# Side-chain swaps in an antibody Fv against an Enterococcus LexA-domain protein

The target was a LexA repressor DNA-binding domain-containing protein from Enterococcus.

Target sequence: MKTANRILLCIFNYRQEHDYSPAVREICGIVGLSSSSTVHKYMNRLREQKLINYVDGKSRTTTITAKGHKLVHELLNQHKKLSL

Starting Fv, numbered sequentially along each chain: VH: QVQLQESGPGLVKPSETLSLTCTVSGGSVSSSNARLGWIRQPPGKGLEWIGSIYHIVLTLYNPSLKSRVTISVDTSKNQFSLKMNSMTAADTAVYYCARREFADYDEGGELRRPTKDYWGQGTLVTVSS VL: QSALTQPPSVSGAPGQRVAISCTGSSANSGRGNIVHWYQQLPRTAPKLLIYGNSKRLSGVPDRFSGSQSGTSASLVITGLQPEDEADYFCQSFDRGLYFHVFGTGTKVTVL

This is the structural model for those sequences.
Amino acid sequence: MKTANRILLCIFNYRQEHDYSPAVREICGIVGLSSSSTVHKYMNRLREQKLINYVDGKSRTTTITAKGHKLVHELLNQHKKLSL
Amino acid sequence: QVQLQESGPGLVKPSETLSLTCTVSGGSVSSSNARLGWIRQPPGKGLEWIGSIYHIVLTLYNPSLKSRVTISVDTSKNQFSLKMNSMTAADTAVYYCARREFADYDEGGELRRPTKDYWGQGTLVTVSS
Amino acid sequence: QSALTQPPSVSGAPGQRVAISCTGSSANSGRGNIVHWYQQLPRTAPKLLIYGNSKRLSGVPDRFSGSQSGTSASLVITGLQPEDEADYFCQSFDRGLYFHVFGTGTKVTVL
Repeated sequence: MKTANRILLCIFNYRQEHDYSPAVREICGIVGLSSSSTVHKYMNRLREQKLINYVDGKSRTTTITAKGHKLVHELLNQHKKLSL
Repeated sequence: QVQLQESGPGLVKPSETLSLTCTVSGGSVSSSNARLGWIRQPPGKGLEWIGSIYHIVLTLYNPSLKSRVTISVDTSKNQFSLKMNSMTAADTAVYYCARREFADYDEGGELRRPTKDYWGQGTLVTVSS
Repeated sequence: QSALTQPPSVSGAPGQRVAISCTGSSANSGRGNIVHWYQQLPRTAPKLLIYGNSKRLSGVPDRFSGSQSGTSASLVITGLQPEDEADYFCQSFDRGLYFHVFGTGTKVTVL
């Protein structure tokens, strides 16, 4: 699974678990990336693709768009097919 | 002020389909920061999550119910619905609709926007011949 | 079974401390299970008290607190009041099955 998609799913799962959005440092730990600048790069890509929104310079502001939730749905269906 | 109200039949025959609707006022069913869901509670028993829908497109269902459950949204009426096929006596319960608006926190742990949790009053659905 | 087990009942006198455990295996057994707590007064809808293990909703008295250790979470009520008599449910998200799970429920009785 592409790293950007792993980050998207991490954000979705974290929000379902905690009821609020993860900080970048928490995303790093969960997805196994060595630096927050790498996570910022992928998150900016996700935002450019209209999959997430967040406020620069403010932690825990990430939300998932309708397009983002559609991709989450597709990724979960791909996982389900692989486990069959 | 957000309010949720369940509507639908209180009595369903075995093998028939339950259809319930939740009408939301004071908040959009298409909000990107809200989870909409259906929960049920058999009389005198615990709570069981049926499923949820996020931003009109993503549905998550209880695996034990998934084969017979559909949750959908009608944005024009600001409603979301539950359809449950093949009802049996074991499905007799109070059915709740619910809306969760997620919280925001900063790095220092300071609250920017509080969580909001809204439930309908519940509607009893009895499955009986 | 992805179940969250709670004691069926606990009781205490007014002013005392009661604790409700929430124990279960999930896809993340032993690893930071995140638990939410609901209060259900008789013949009413459940009300969220605590989310994210320990965060109280606005208006929830500080005598309600939550914590988590290992595969177990706890709701503690200090200074027990007659109005705290209710059913209490924990709830978590099962990351492996992508669904929400409620605990078995605990009736709190104030003596």

All structures and binding effects here were computed, not measured.

## 1. VL I34->V

VL I34, in CDR-L1, packed against target E17 and H18. The valine variant was a better predicted binder and became the incumbent. Valine kept both contacts, while VL H36 gained packing against target H18 and D19. Trimming a methyl group may have let that neighbour settle closer.

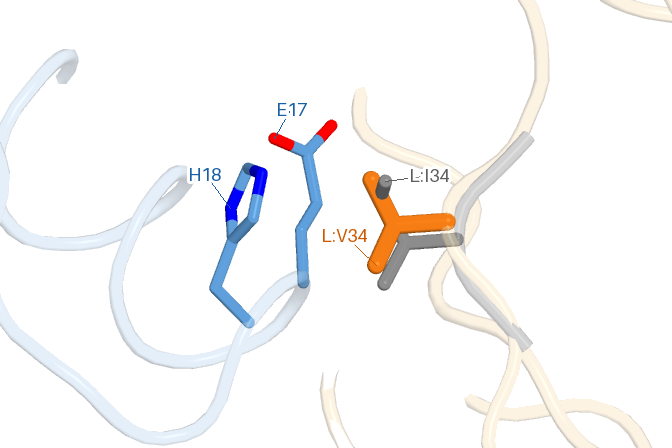
VL I34->V beside target E17 and H18, with the old side chain gray, the new one orange and target residues blue. Dashes in these pictures mark polar contacts in a single prediction; the description keeps to bonds found in a majority of the models.

## 2. VL Y51->R

Framework residue VL Y51 rested against target D19. With arginine, the design ranked far worse. A salt bridge to D19 did form, but the pose shifted, and contacts with target Q16, H18 and Y20 were lost elsewhere. The flat ring probably supported an arrangement worth more than the added charge pair.

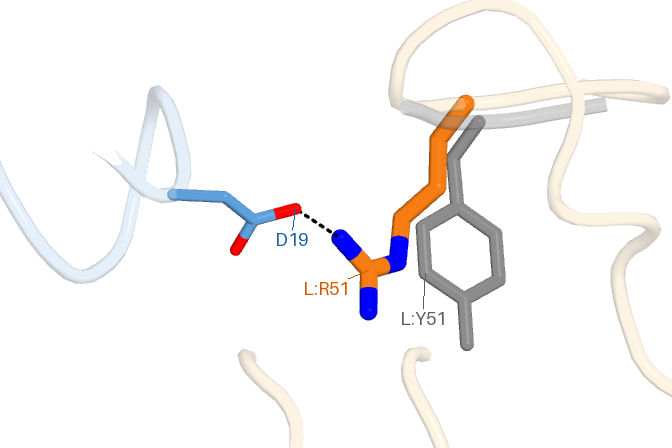
VL Y51->R near target D19, with the old binder laid onto the new pose.

## 3. VH Y105->W

VH Y105, in CDR-H3, lay against target Y20 and R60. Tryptophan came out behind in the prediction. It touched the same residues, so the contacts do not explain the loss, though the larger ring may have fitted less comfortably.

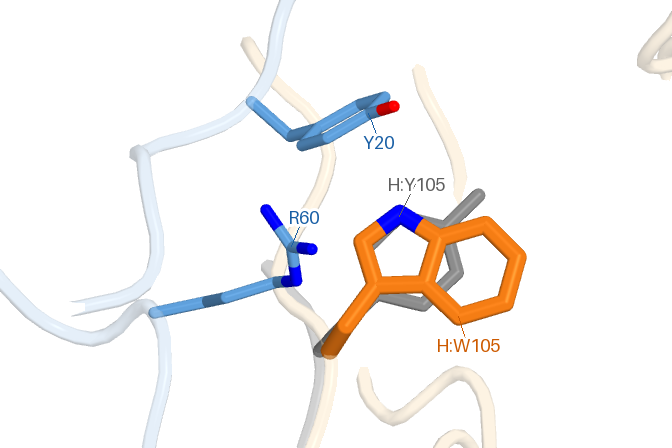
VH Y105->W with target Y20 and R60.

## 4. VH T115->F

VH T115, in CDR-H3, only grazed target D19. Phenylalanine ranked about level and was not kept. It packed on D19, and some contacts appeared elsewhere, but VH H55 and V57 lost some of theirs around target T65, A66 and H69. Gains and losses may have cancelled.

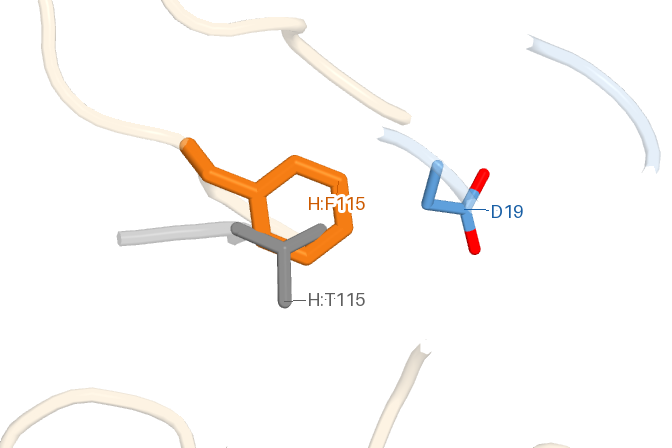
VH T115->F next to target D19.

## 5. VH H55->D

VH H55, in CDR-H2, packed on target T65, A66 and H69 and hydrogen-bonded to the A66 backbone. Aspartate scored above the incumbent and replaced it. It still packed on A66 and H69, but now hydrogen-bonded to H69. A compact carboxylate is a good acceptor for a histidine, which plausibly explains the gain.

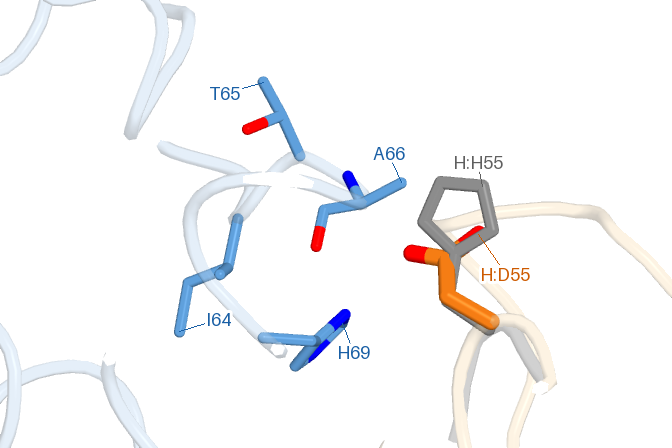
VH H55->D among target I64, T65, A66 and H69.

## 6. VL G96->I

VL G96, in CDR-L3, brushed target H79. Isoleucine left the prediction essentially unchanged, and glycine stayed. The new side chain found no lasting contact, so it probably had little to contribute.

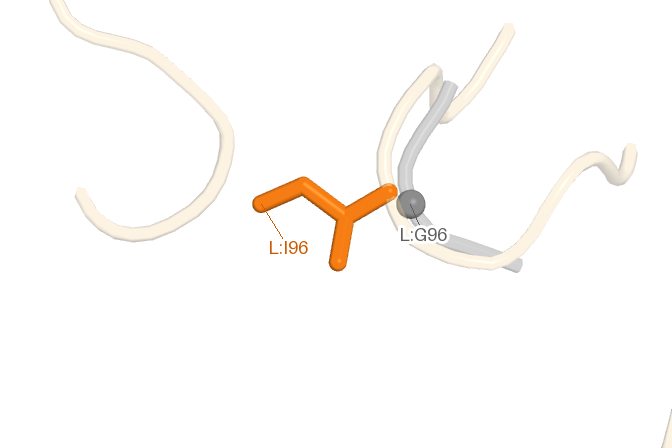
VL G96->I, with no target residue close enough to draw.

## 7. VL F93->L

VL F93, in CDR-L3, sat against target N13, Q16 and E17. Leucine made a poorer predicted binder. It no longer reached N13, VL R95 lost its packing there, and VL Y98 lost both its N13 hydrogen bond and its contact with target F12. The ring seems to have braced the loop against this helix.

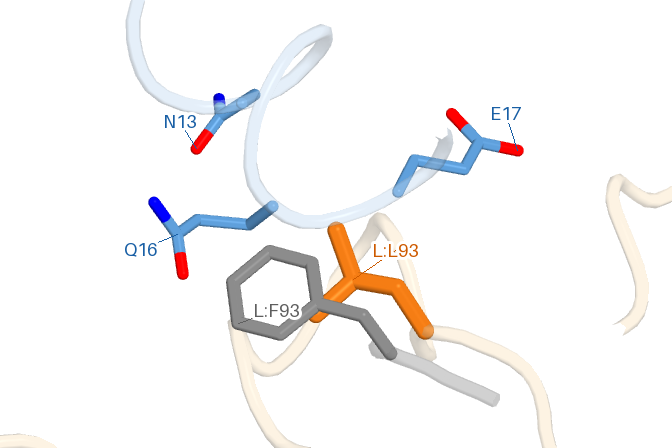
VL F93->L with target N13, Q16 and E17.

## 8. VH S32->R + VH Y54->F + VH R100->E + VL Y98->N

VH S32 (CDR-H1) skimmed target I64, T65, A66 and H69. VH Y54 (CDR-H2) packed on target F12, Q16 and H69, hydrogen-bonding to Q16. VH R100 (CDR-H3) salt-bridged target D19, and VL Y98 (CDR-L3) packed on target F12, N13 and L76, hydrogen-bonding to N13.

The combination was computed to be unfavorable. VH E100 put a negative charge beside D19, VH F54 lost the hydrogen bond and F12 contact, and VH R32 and VL N98 hardly reached the target. Charge repulsion and lost packing are both plausible causes, but no swap was isolated.

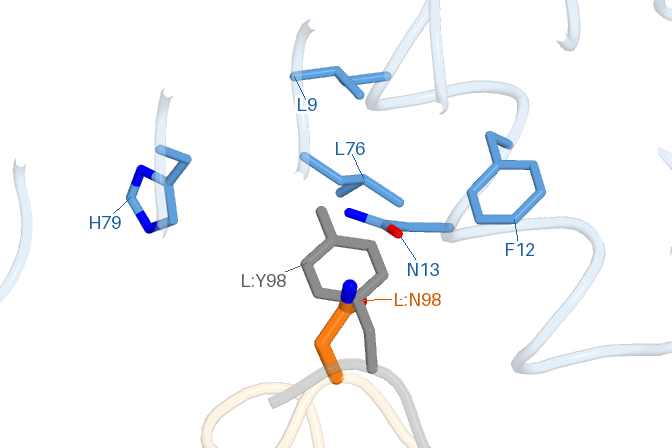
VL Y98->N with target L9, F12, N13, L76 and H79.

## 9. VL V34->L

VL V34 packed on target E17 and H18. Leucine scored about the same, so valine remained. Leucine held both contacts, while VL H36 moved its hydrogen bond from the target's E17 backbone to that of Q16. Since leucine is as large as isoleucine, valine's earlier advantage probably reflected shape more than size.

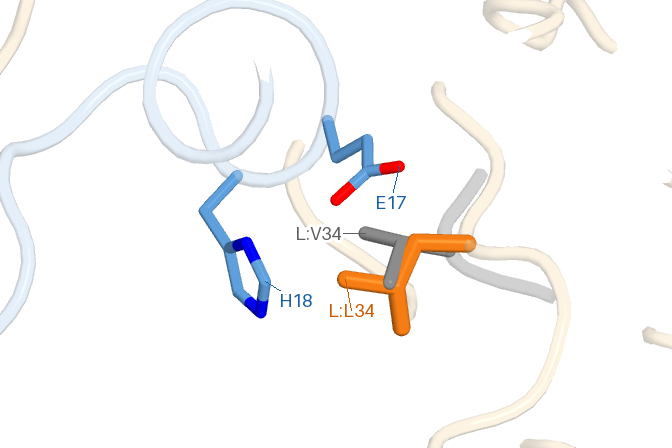
VL V34->L beside target E17 and H18.

## 10. VH R35->M + VH V57->S + VH R100->Q + VH R112->Y

VH R35 (CDR-H1) hydrogen-bonded to target Q16, VH V57 (CDR-H2) packed on target K70, and VH R100 paired with target D19. VH R112 (CDR-H3) had no stable partner. This variant came out far behind in the prediction. It could not be placed reliably on the target, so its contacts are unknown. Removing several arginines, including D19's partner, may have mattered, but the blame cannot be apportioned.

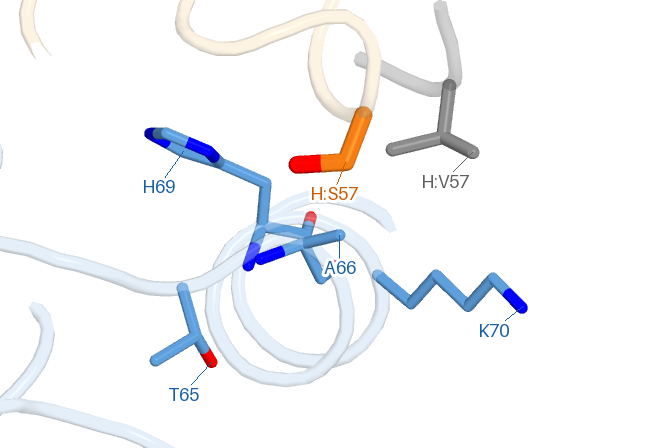
VH V57->S near target T65, A66, H69 and K70, with the variant laid onto the earlier design's pose.

## 11. VH F102->D

VH F102, in CDR-H3, packed on target R15 and D19. Aspartate was computed to be roughly neutral and was dropped. It salt-bridged R15 but also sat close to the negative D19, so attraction and repulsion may have offset each other.

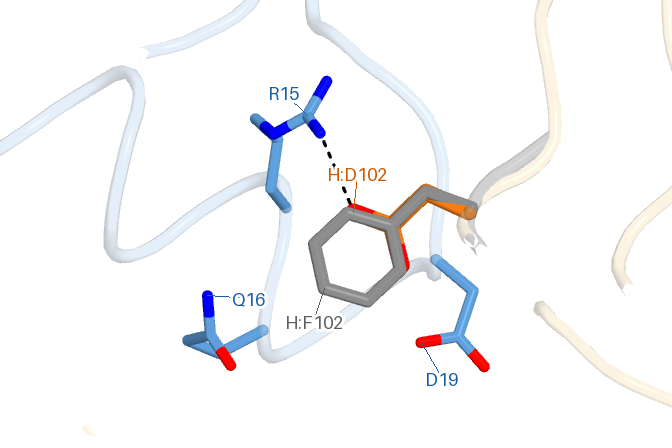
VH F102->D with target R15, Q16 and D19.

## 12. VH Y105->F

In the incumbent, VH Y105 now made only glancing contact with target R60. Phenylalanine ranked about equally and was not adopted. Its ring packed on R60, and the tie suggests that the hydroxyl contributed little.

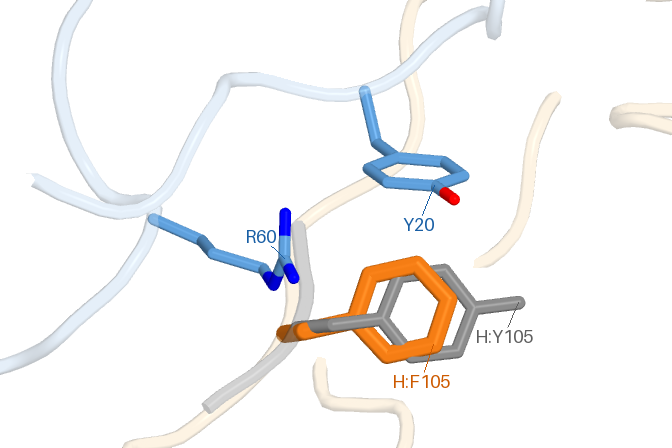
VH Y105->F with target Y20 and R60.

## 13. VH S32->Q + VH R100->H + VH T115->R + VL Y98->Q

VH S32 lightly touched target I64, T65, A66 and H69. VH R100 salt-bridged target D19, which VH T115 grazed. VL Y98 engaged target F12, N13 and L76. The set finished level in the prediction, and the incumbent stood.

VH Q32 hydrogen-bonded to target R15, N53 and T63. VH H100 hydrogen-bonded to D19 while VH R115 took over the salt bridge, and VL Q98 kept the N13 bond but lost F12. Supplying D19's positive partner from another position may have compensated for losing VH R100.

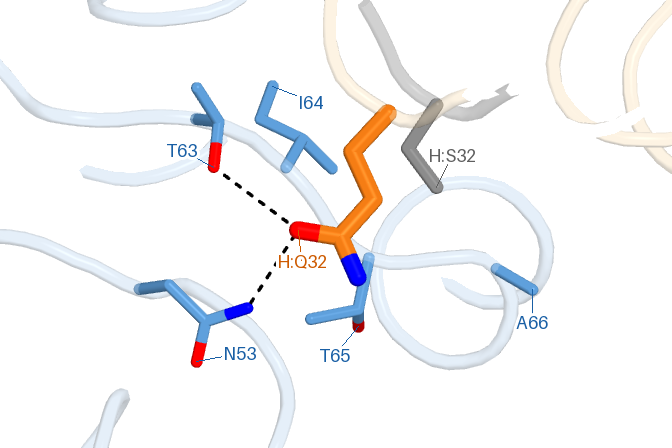
VH S32->Q with target N53, T63, I64, T65 and A66.

## 14. VH Y105->F + VH E107->A + VL G96->I + VL H100->W

VH Y105 grazed target R60, and VH E107 (CDR-H3) had no consistent contact. In CDR-L3, VL G96 and H100 just reached target H79 and Q16, respectively. The variant ranked better and became the incumbent, carrying all four swaps forward.

VH F105 packed on target Y20 and R60, and VL W100 on Q16. VH A107 brushed target V55 and K58, while VL I96 stayed unengaged. VH Y105->F and VL G96->I had each been neutral alone, which points toward the tryptophan's broader surface, the alanine or a joint effect, without separating them.

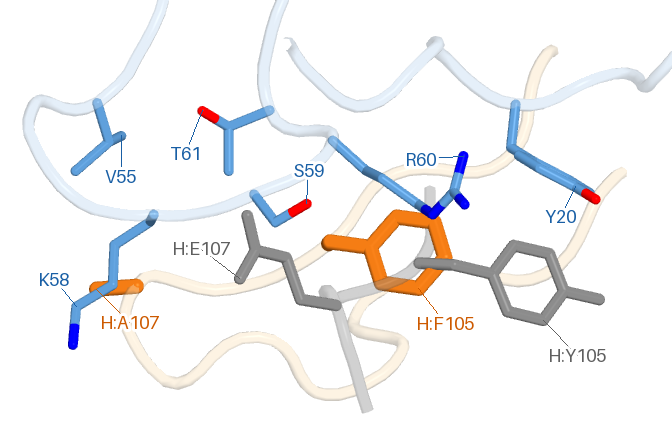
VH Y105->F + VH E107->A near target Y20, V55, K58, S59, R60 and T61, with the old binder laid onto the new pose.

## 15. VL I96->L

VL I96 had no persistent contact with the target. Leucine made no real difference to the prediction, so isoleucine stayed. It was equally unengaged, consistent with a position outside the working interface.

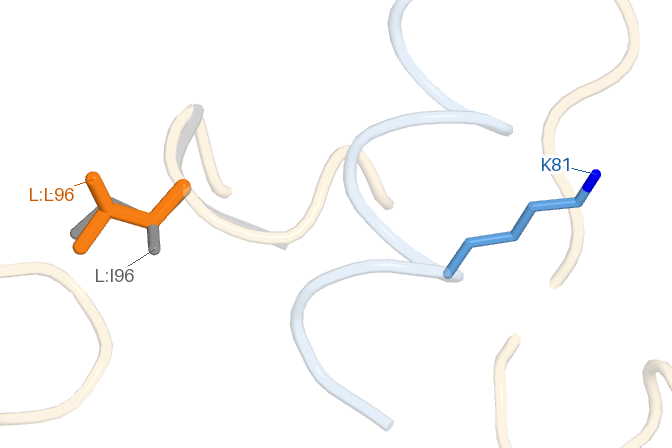
VL I96->L with target K81.

## 16. VL Y98->F

VL Y98 packed on target F12, N13 and L76 and hydrogen-bonded to N13. Phenylalanine scored on a par with it, and tyrosine was retained. The packing survived, and the VL R95 backbone picked up a hydrogen bond to N13, perhaps covering for the missing hydroxyl.

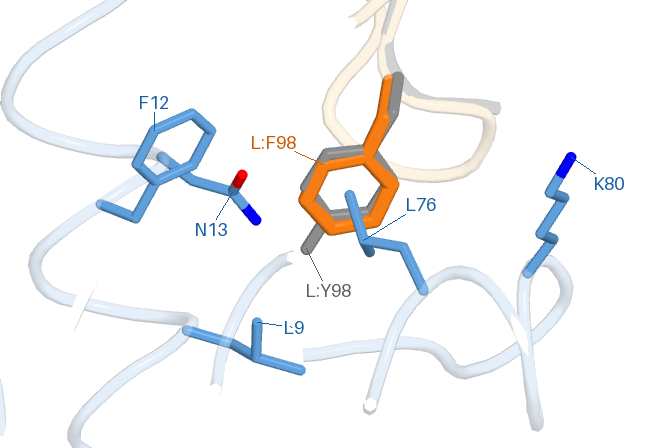
VL Y98->F with target L9, F12, N13, L76 and K80.

## The best design and what the target wants

Variant 14 was the best overall and a far better predicted binder than the start, with a confidently modelled interface. It carried VH H55->D + VH Y105->F + VH E107->A + VL I34->V + VL G96->I + VL H100->W.

Final Fv: VH: QVQLQESGPGLVKPSETLSLTCTVSGGSVSSSNARLGWIRQPPGKGLEWIGSIYDIVLTLYNPSLKSRVTISVDTSKNQFSLKMNSMTAADTAVYYCARREFADFDAGGELRRPTKDYWGQGTLVTVSS VL: QSALTQPPSVSGAPGQRVAISCTGSSANSGRGNVVHWYQQLPRTAPKLLIYGNSKRLSGVPDRFSGSQSGTSASLVITGLQPEDEADYFCQSFDRILYFWVFGTGTKVTVL

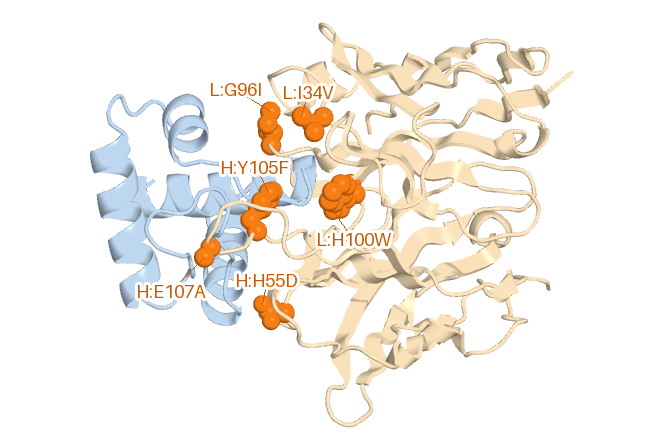
The final complex, with the target pale blue, the binder pale orange and side chains that differ from the start as orange spheres.

The predictions favor aromatic cover over the target helix bearing F12, N13 and Q16: phenylalanine over leucine at VL 93, and tyrosine or phenylalanine at VL 98. VH Y54 and VL W100 also packed there, though neither was tested alone. Beside target E17 and H18, valine or leucine suited VL 34.

Around target A66 and H69, they favor a short acceptor, VH D55. Its hydrophobic neighbours VH V57 and L58 lay along the same helix. Against target Y20 and R60, a single aromatic ring suited VH 105.

Target D19 appears to want a positive partner, supplied in the best design by VH R35 and R100, with VL Y51 packed alongside. The predictions argue against arginine at VL 51, tryptophan at VH 105 and, less certainly, leaving D19 without a salt bridge. Added bulk at VL 96 or phenylalanine at VH 115 brought no predicted gain alone.